Fitting a nanobody to a bacterial amidase

A tryptophan in a helix, flanked by glycine and a mix of polar and greasy side chains, was the landmark of the site. The target was an N-acetylmuramoyl-L-alanine amidase from Bacteroidota, possibly just one domain of it, and the binder was a nanobody of 126 residues. All structures and outcomes here were predicted by a structural model and, however plausible, remain unverified.

The target sequence: MNITSVASPNFTQGRRTYRPEAIVIHIMDGTLKGTDGWFISPLSQVSSHYGVGKNGEVHQYVEETDTAWHAGRIHDPTWPLIKKTTDGMFINPNYYTIGVEHEGNESSEWTDAMYATSAELIRGLCQRWSIPADRLHIIGHHEIYSLKNCPGLKVDMDKLIALVNGSTQVVNGQISKTEKFGKVTTLTRLNLRAGPGKVYKITNMVNAGIQLAYDGFTMQGETVNGNGKWYYTEEGNWFWSGGVK

The starting nanobody: EVQLVESGGGLVQAGDSLRLSCTASGRISSAYFTAWFRQAPGKEREFVSVILRVVSFTDYADSVRGRFSISADSAKNTVYLQMNSLKPEDTAVYYCAVVAKGGGGHPSKESSYGHWGQGTQVTVSS

Computed backbone of the complex, before any changes:
Amino acid sequence: MNITSVASPNFTQGRRTYRPEAIVIHIMDGTLKGTDGWFISPLSQVSSHYGVGKNGEVHQYVEETDTAWHAGRIHDPTWPLIKKTTDGMFINPNYYTIGVEHEGNESSEWTDAMYATSAELIRGLCQRWSIPADRLHIIGHHEIYSLKNCPGLKVDMDKLIALVNGSTQVVNGQISKTEKFGKVTTLTRLNLRAGPGKVYKITNMVNAGIQLAYDGFTMQGETVNGNGKWYYTEEGNWFWSGGVK
Amino acid sequence: EVQLVESGGGLVQAGDSLRLSCTASGRISSAYFTAWFRQAPGKEREFVSVILRVVSFTDYADSVRGRFSISADSAKNTVYLQMNSLKPEDTAVYYCAVVAKGGGGHPSKESSYGHWGQGTQVTVSS
Repeated sequence: MNITSVASPNFTQGRRTYRPEAIVIHIMDGTLKGTDGWFISPLSQVSSHYGVGKNGEVHQYVEETDTAWHAGRIHDPTWPLIKKTTDGMFINPNYYTIGVEHEGNESSEWTDAMYATSAELIRGLCQRWSIPADRLHIIGHHEIYSLKNCPGLKVDMDKLIALVNGSTQVVNGQISKTEKFGKVTTLTRLNLRAGPGKVYKITNMVNAGIQLAYDGFTMQGETVNGNGKWYYTEEGNWFWSGGVK
Repeated sequence: EVQLVESGGGLVQAGDSLRLSCTASGRISSAYFTAWFRQAPGKEREFVSVILRVVSFTDYADSVRGRFSISADSAKNTVYLQMNSLKPEDTAVYYCAVVAKGGGGHPSKESSYGHWGQGTQVTVSS
């Protein structure tokens, strides 16, 4: 992964006694280049650790071992793992979280490149810091600060986490597909999915002995029992080839 | 209270160059964003270019990148927009703006700016 350094002055050295324990997903409400300018301005008094652009660019603003200023304000938080002192005072989430900004606004769809690149970045963060790759540890900014609609409803958090756990770049259309029309019959009850892996949400379920038409396949899907071949339909359904004949 | 005055607009032909000036009535901190916006007839005001002098940062809208250049002369409290290879679609009123106190907005957003000039007309004929 190619990462461009754009050092921000808006950070606190170190993390006190804390380490990164979760990742907070943000929307820039602007362009990547504009966000660079905003975070390098000493007047802004805000930053994040990373920014992800619409074409899969990655900019780093703050070192992971330092505290970025991205989630210090708290309002009606719904994040179950937010830390408190013994007398019930919230501990500033900036100390124990990593902030990742994404180009666009709350009404913009994320690009396939953004999903793939953000998932690759987050996978590395989870591995380096032993952060579980789940919805308890990969959260939206609004789960700390409910007065914002950040990162907005257009981001599919389940899709992002599926990509973090799947380790493939299949969502943005960069997988190798072979167009070939045919029919197969289900061997067992079989899930149809939104993508070529078990991490993609189930779109339908088909009983054993049912004939399914397909419009092509990929060999670059999730490997199940040594088989990475997944069929697809033009309707956007995918199914594992080992479940059919 | 800072006042901003744009100058240098006019009528030109496609392919020509113009340089706009934005002069402030008082000193503006080098840590403040200074930007150019433009508004074509019947359209919303749109971002053109921005400068942050303290770190030599500049940025441009995609529609003008490579043709326009923003610069500053701090001794004269003036920011310039050099516009080369002008096109009819560059026809607009051009506004200079400086960030509002607090500096809390993205520099490409109109709402981030609290001090505005009255604008200078640029008309590009084919």

Numbering ran sequentially along each chain, without an antibody scheme. Every replacement was made in the nanobody, and each mutant was compared with the template, meaning the best design up to that point.

The first mutant had tyrosine in place of Gly105, a CDR3 residue that grazed the target's Trp38. It scored below the template. The model could not place it reliably, perhaps because the ring crowded the interface or the loop needed glycine's flexibility.

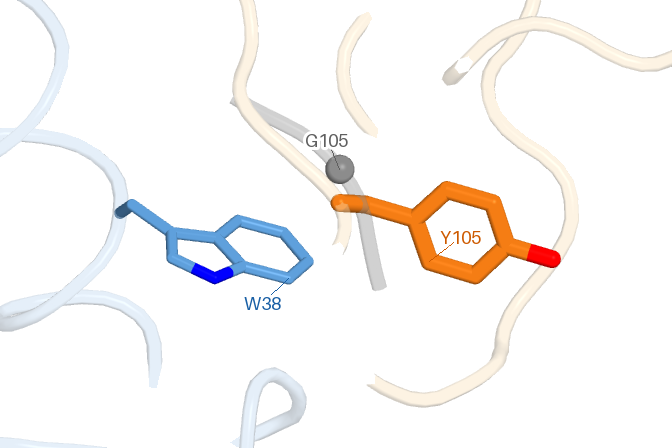
Tyrosine in place of Gly105 near the target's Trp38, with the old residue gray, the new one orange and the target's residues blue. These views use one predicted model apiece and draw its polar contacts as dashes; the description keeps to bonds found in a majority of the models.

Next came serine in place of Ala31, which rested against the target's Leu43 from CDR1, and proline in place of Gly105, beside the target's Trp38. The pair ranked worse, and its placement was uncertain. Either a polar group against leucine or a restricted loop backbone could have been responsible.

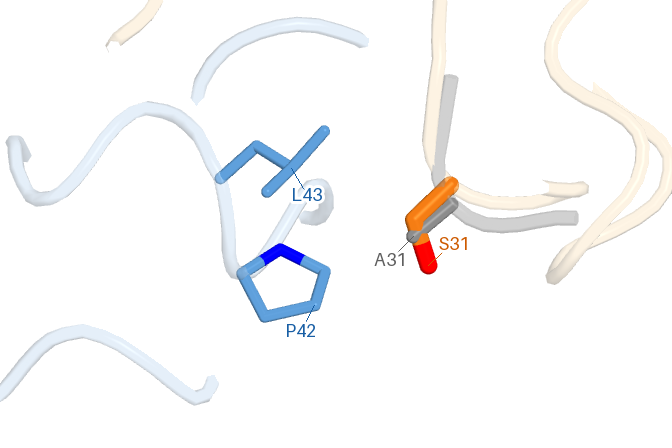
Serine in place of Ala31, with the target's Pro42 and Leu43.

Another mutant carried serine in place of Phe33 and aspartate in place of Phe57. The CDR1 ring of Phe33 had covered the target's Gly37, Trp38 and Ser41, and the CDR2 ring of Phe57 its Lys33, Gly37 and Ile40. The calculation disfavored this mutant and found no dependable binding mode. Glycine leaves room for a flat ring to lie against a helix, and small polar groups probably could not fill that space.

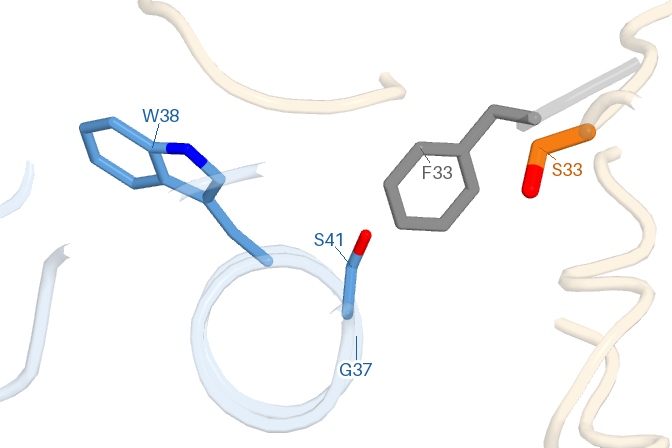
Serine in place of Phe33, laid onto the earlier design's pose, with the target's Gly37, Trp38 and Ser41.

Proline was then tried in place of Lys101, a CDR3 residue with no lasting hold on the target. This was predicted to improve binding, and the mutant became the template. The proline made no lasting contact either, so its own contacts did not explain the gain. It may have steadied the glycine-rich loop.

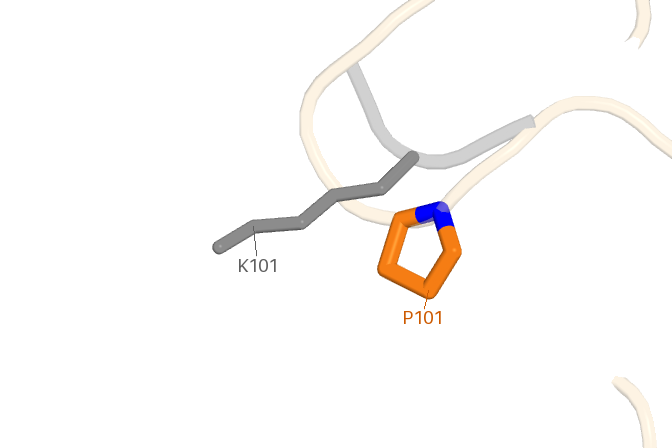
Proline in place of Lys101, with no target residue near enough to draw.

Leucine in place of Val55, which leaned on the target's Ile40 from CDR2, was combined with tyrosine in place of Gly105, at the edge of the target's Trp38. The result was a large predicted loss. No trustworthy arrangement emerged; the tyrosine had already been disfavored alone, but the leucine might have contributed too.

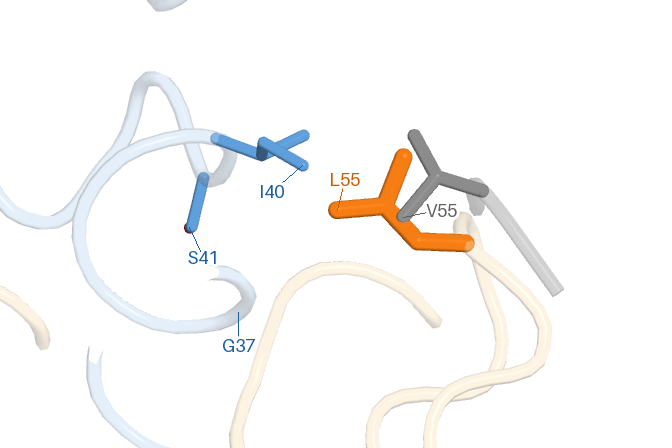
Leucine in place of Val55, with the target's Gly37, Ile40 and Ser41.

Tyrosine in place of Gly105, by the target's Trp38, was also paired with arginine in place of Lys109, a CDR3 residue salt-bridged to the target's Asp29. This mutant scored far below the template and could not be docked with confidence. Since arginine preserved the charge, the tyrosine seemed the likelier cause.

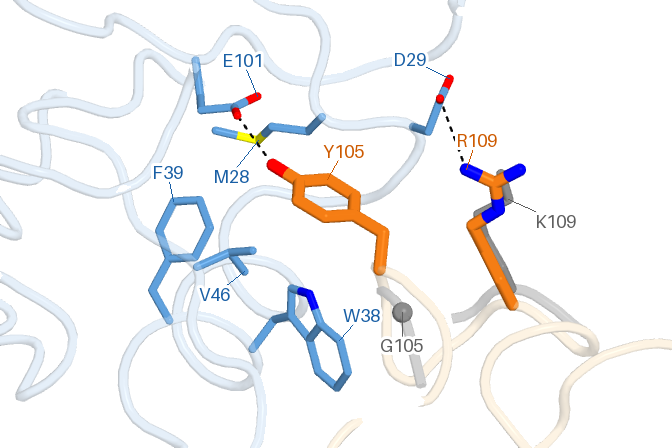
Tyrosine in place of Gly105 and arginine in place of Lys109, with target residues including Met28, Asp29 and Trp38.

The following mutant had phenylalanine in place of Tyr32, a CDR1 contact for the target's Leu43, and serine in place of Asp59 in CDR2. In this template the aspartate lay against the target's Lys33 and hydrogen-bonded to its Thr31 and the backbone of its Gly34. Binding was predicted to be greatly impaired, and the geometry was unresolved. Short, neutral serine plausibly could not sustain that network, though the missing tyrosine hydroxyl might also have mattered.

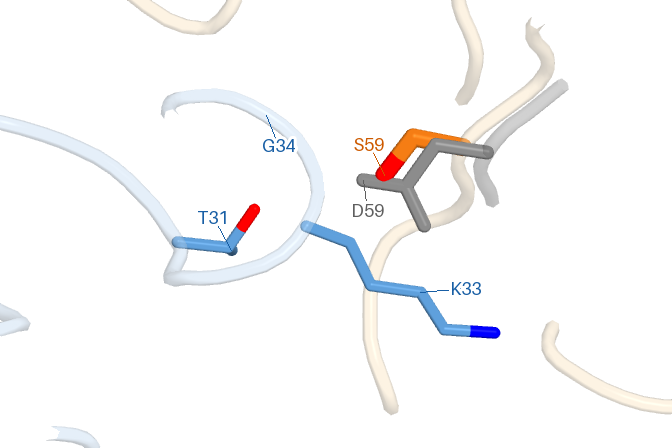
Serine in place of Asp59, with the target's Thr31, Lys33 and Gly34.

Glycine in place of Phe33 removed the ring over the target's Gly37, Trp38 and Ser41, while asparagine in place of Ser108 altered a CDR3 residue that skimmed its Asp29, Gly30 and Thr31. The mutant ranked far worse, with no reliable placement. Both mutants lacking Phe33 had now lost ground, which suggested that the ring mattered, although each carried a second replacement.

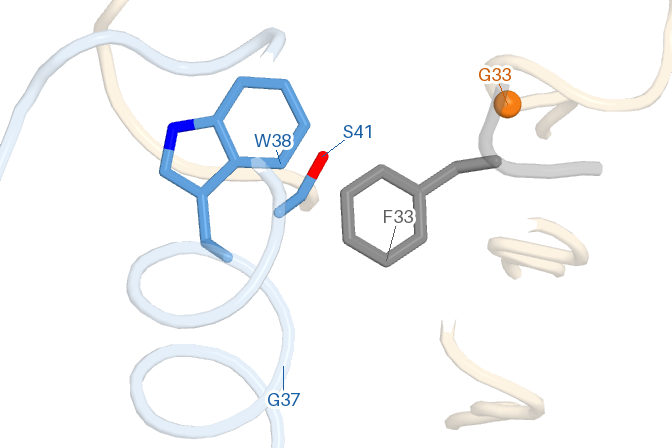
Glycine in place of Phe33, with the target's Gly37, Trp38 and Ser41.

Leucine in place of Val55, against the target's Ile40, was then tested alone. It was strongly disfavored, and the model settled on no convincing complex. Even a modestly longer hydrophobic side chain apparently did not fit this template.

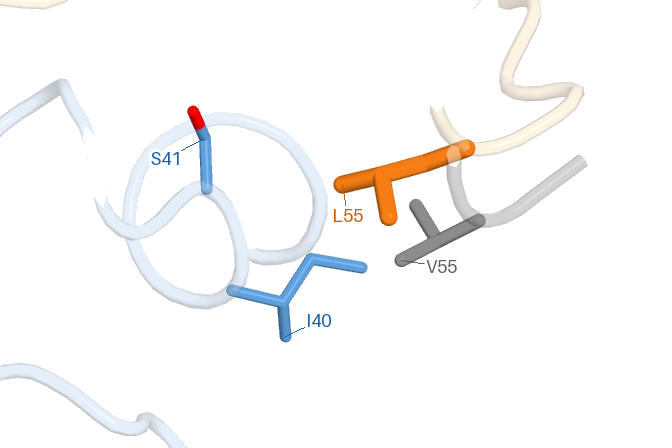
Leucine alone in place of Val55, with the target's Ile40 and Ser41.

The same leucine in place of Val55, facing the target's Ile40, was joined by proline in place of Gly103, a CDR3 residue without a stable contact. Together they gave a predicted gain and were carried forward. Leu55 kept the contact with Ile40, and Pro103 brushed the target's Trp38, Ser44 and Val46. The binder's Pro101 now met the target's Ser41 and Leu43, and the backbone of its Gly102 hydrogen-bonded to Trp38. Meanwhile, the binder's Ala31 and Tyr32 left Leu43, and its Phe33 left Ser41. Given how leucine had fared alone, the proline probably reshaped CDR3 and allowed a fit that accommodated it.

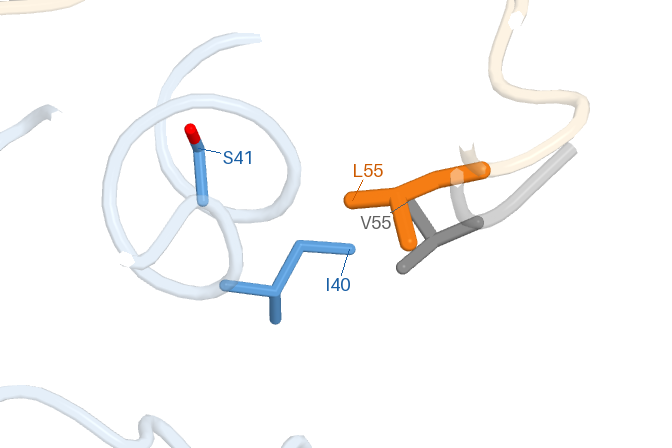
Leucine in place of Val55 in the mutant that also carried Pro103, with the target's Ile40 and Ser41.

Leucines were next put in place of Gly102 and Gly105, both of which now hydrogen-bonded to the target's Trp38 through their backbones. A large predicted loss followed, and the complex became uncertain. Bulky side chains may have kept the loop from approaching the tryptophan closely.

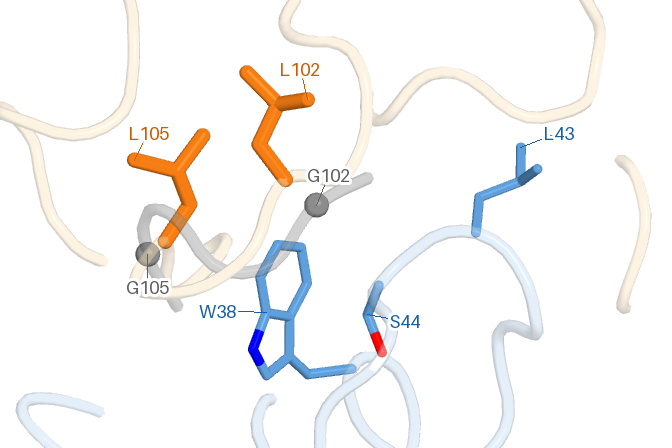
Leucines in place of Gly102 and Gly105, with the target's Trp38, Leu43 and Ser44.

Threonine in place of Pro103 tested a residue that only lightly touched the target's Trp38, Ser44 and Val46. It scored below the template. The threonine made no persistent contact, the binder's Pro101 lost Ser41 and Leu43, and its Gly102 lost the bond to Trp38, while Ala31 and Tyr32 returned to the target's Leu43. This reversal suggested that Pro103 worked mainly by shaping the loop.

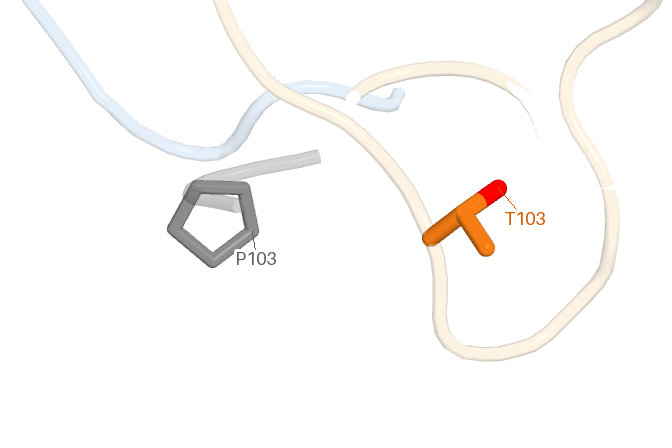
Threonine in place of Pro103, with the old binder laid onto the new pose and no target residue near enough to draw.

Alanine in place of Val54, a CDR2 residue with no regular target contact, came with arginine in place of Lys109, the partner of the target's Asp29. This mutant ranked far better and became the template. Ala54 still made no steady contact, while Arg109 retained the salt bridge and added hydrogen bonds to the backbone of the target's Met28 and Asp29. The binder's Phe47 and Ser108 gained packing against the target's Thr31, and its Thr58 lost a backbone hydrogen bond to Lys33. Arginine's broad array of hydrogen-bond donors offered a plausible explanation, but neither replacement was tested alone.

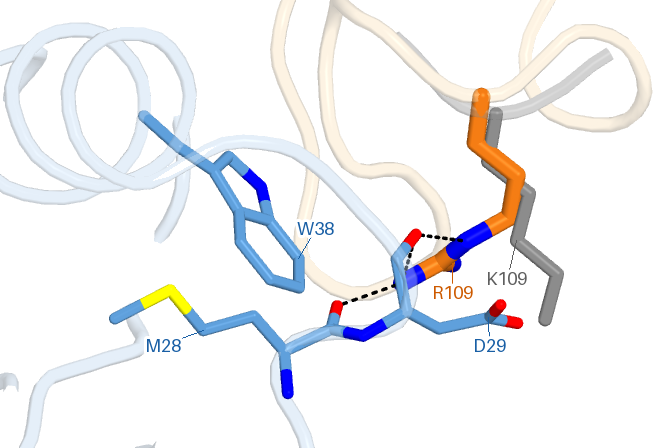
Arginine in place of Lys109, with the target's Met28, Asp29 and Trp38.

Alanine in place of Gly102 and tyrosine in place of Gly105 revisited the residues whose backbones bonded to the target's Trp38. The calculation disfavored the pair. Ala102 preserved its bond and the binder's Pro103 settled against the target's Ser44, but Tyr105 merely grazed Trp38. The bond lost at position 105 was a likely cost.

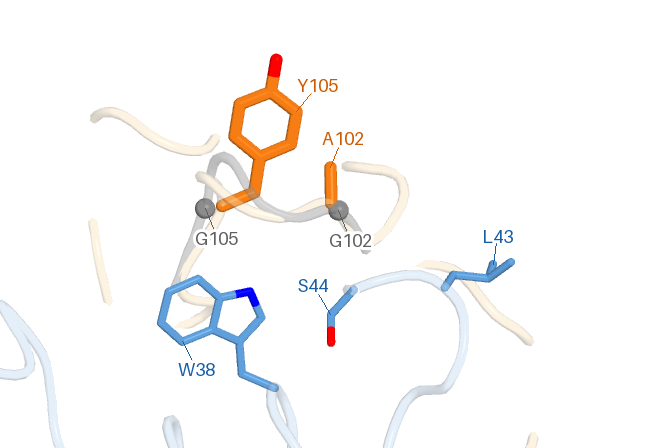
Alanine in place of Gly102 and tyrosine in place of Gly105, with the target's Trp38, Leu43 and Ser44.

The best design therefore carried Ala54, Leu55, Pro101, Pro103 and Arg109. It scored far above the starting nanobody, with a confidently predicted interface.

Its sequence: EVQLVESGGGLVQAGDSLRLSCTASGRISSAYFTAWFRQAPGKEREFVSVILRALSFTDYADSVRGRFSISADSAKNTVYLQMNSLKPEDTAVYYCAVVAPGPGGHPSRESSYGHWGQGTQVTVSS

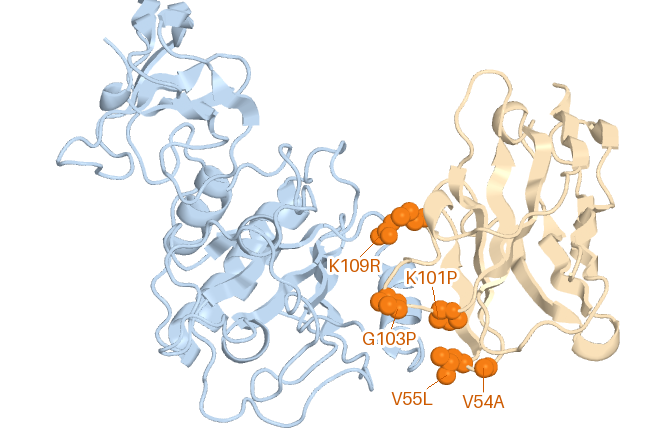
The final complex, with the target pale blue, the binder pale orange and the side chains that differ from the start as orange spheres.

The predictions favored a CDR3 that approached the target's Trp38 backbone first, with glycines at 102 and 105 and prolines at 101 and 103. The binder's His106 and Pro107, never varied, lay along the same helix, with the histidine hydrogen-bonding to the target's Thr31 and Thr35. The preferred design also kept aromatic rings at 33 and 57 over the target's Gly37, a hydrophobic residue at 55 against its Ile40, and aspartate at 59 by its Thr31, Lys33 and Gly34. Arginine at 109 met the target's Asp29, and the framework's Asp62 paired with its Lys54.

The predictions argued against leucine at 55 without Pro103, and against every mutant that replaced Gly105. They also disfavored mutants that gave up the phenylalanines or Asp59, although those replacements were only tested in pairs.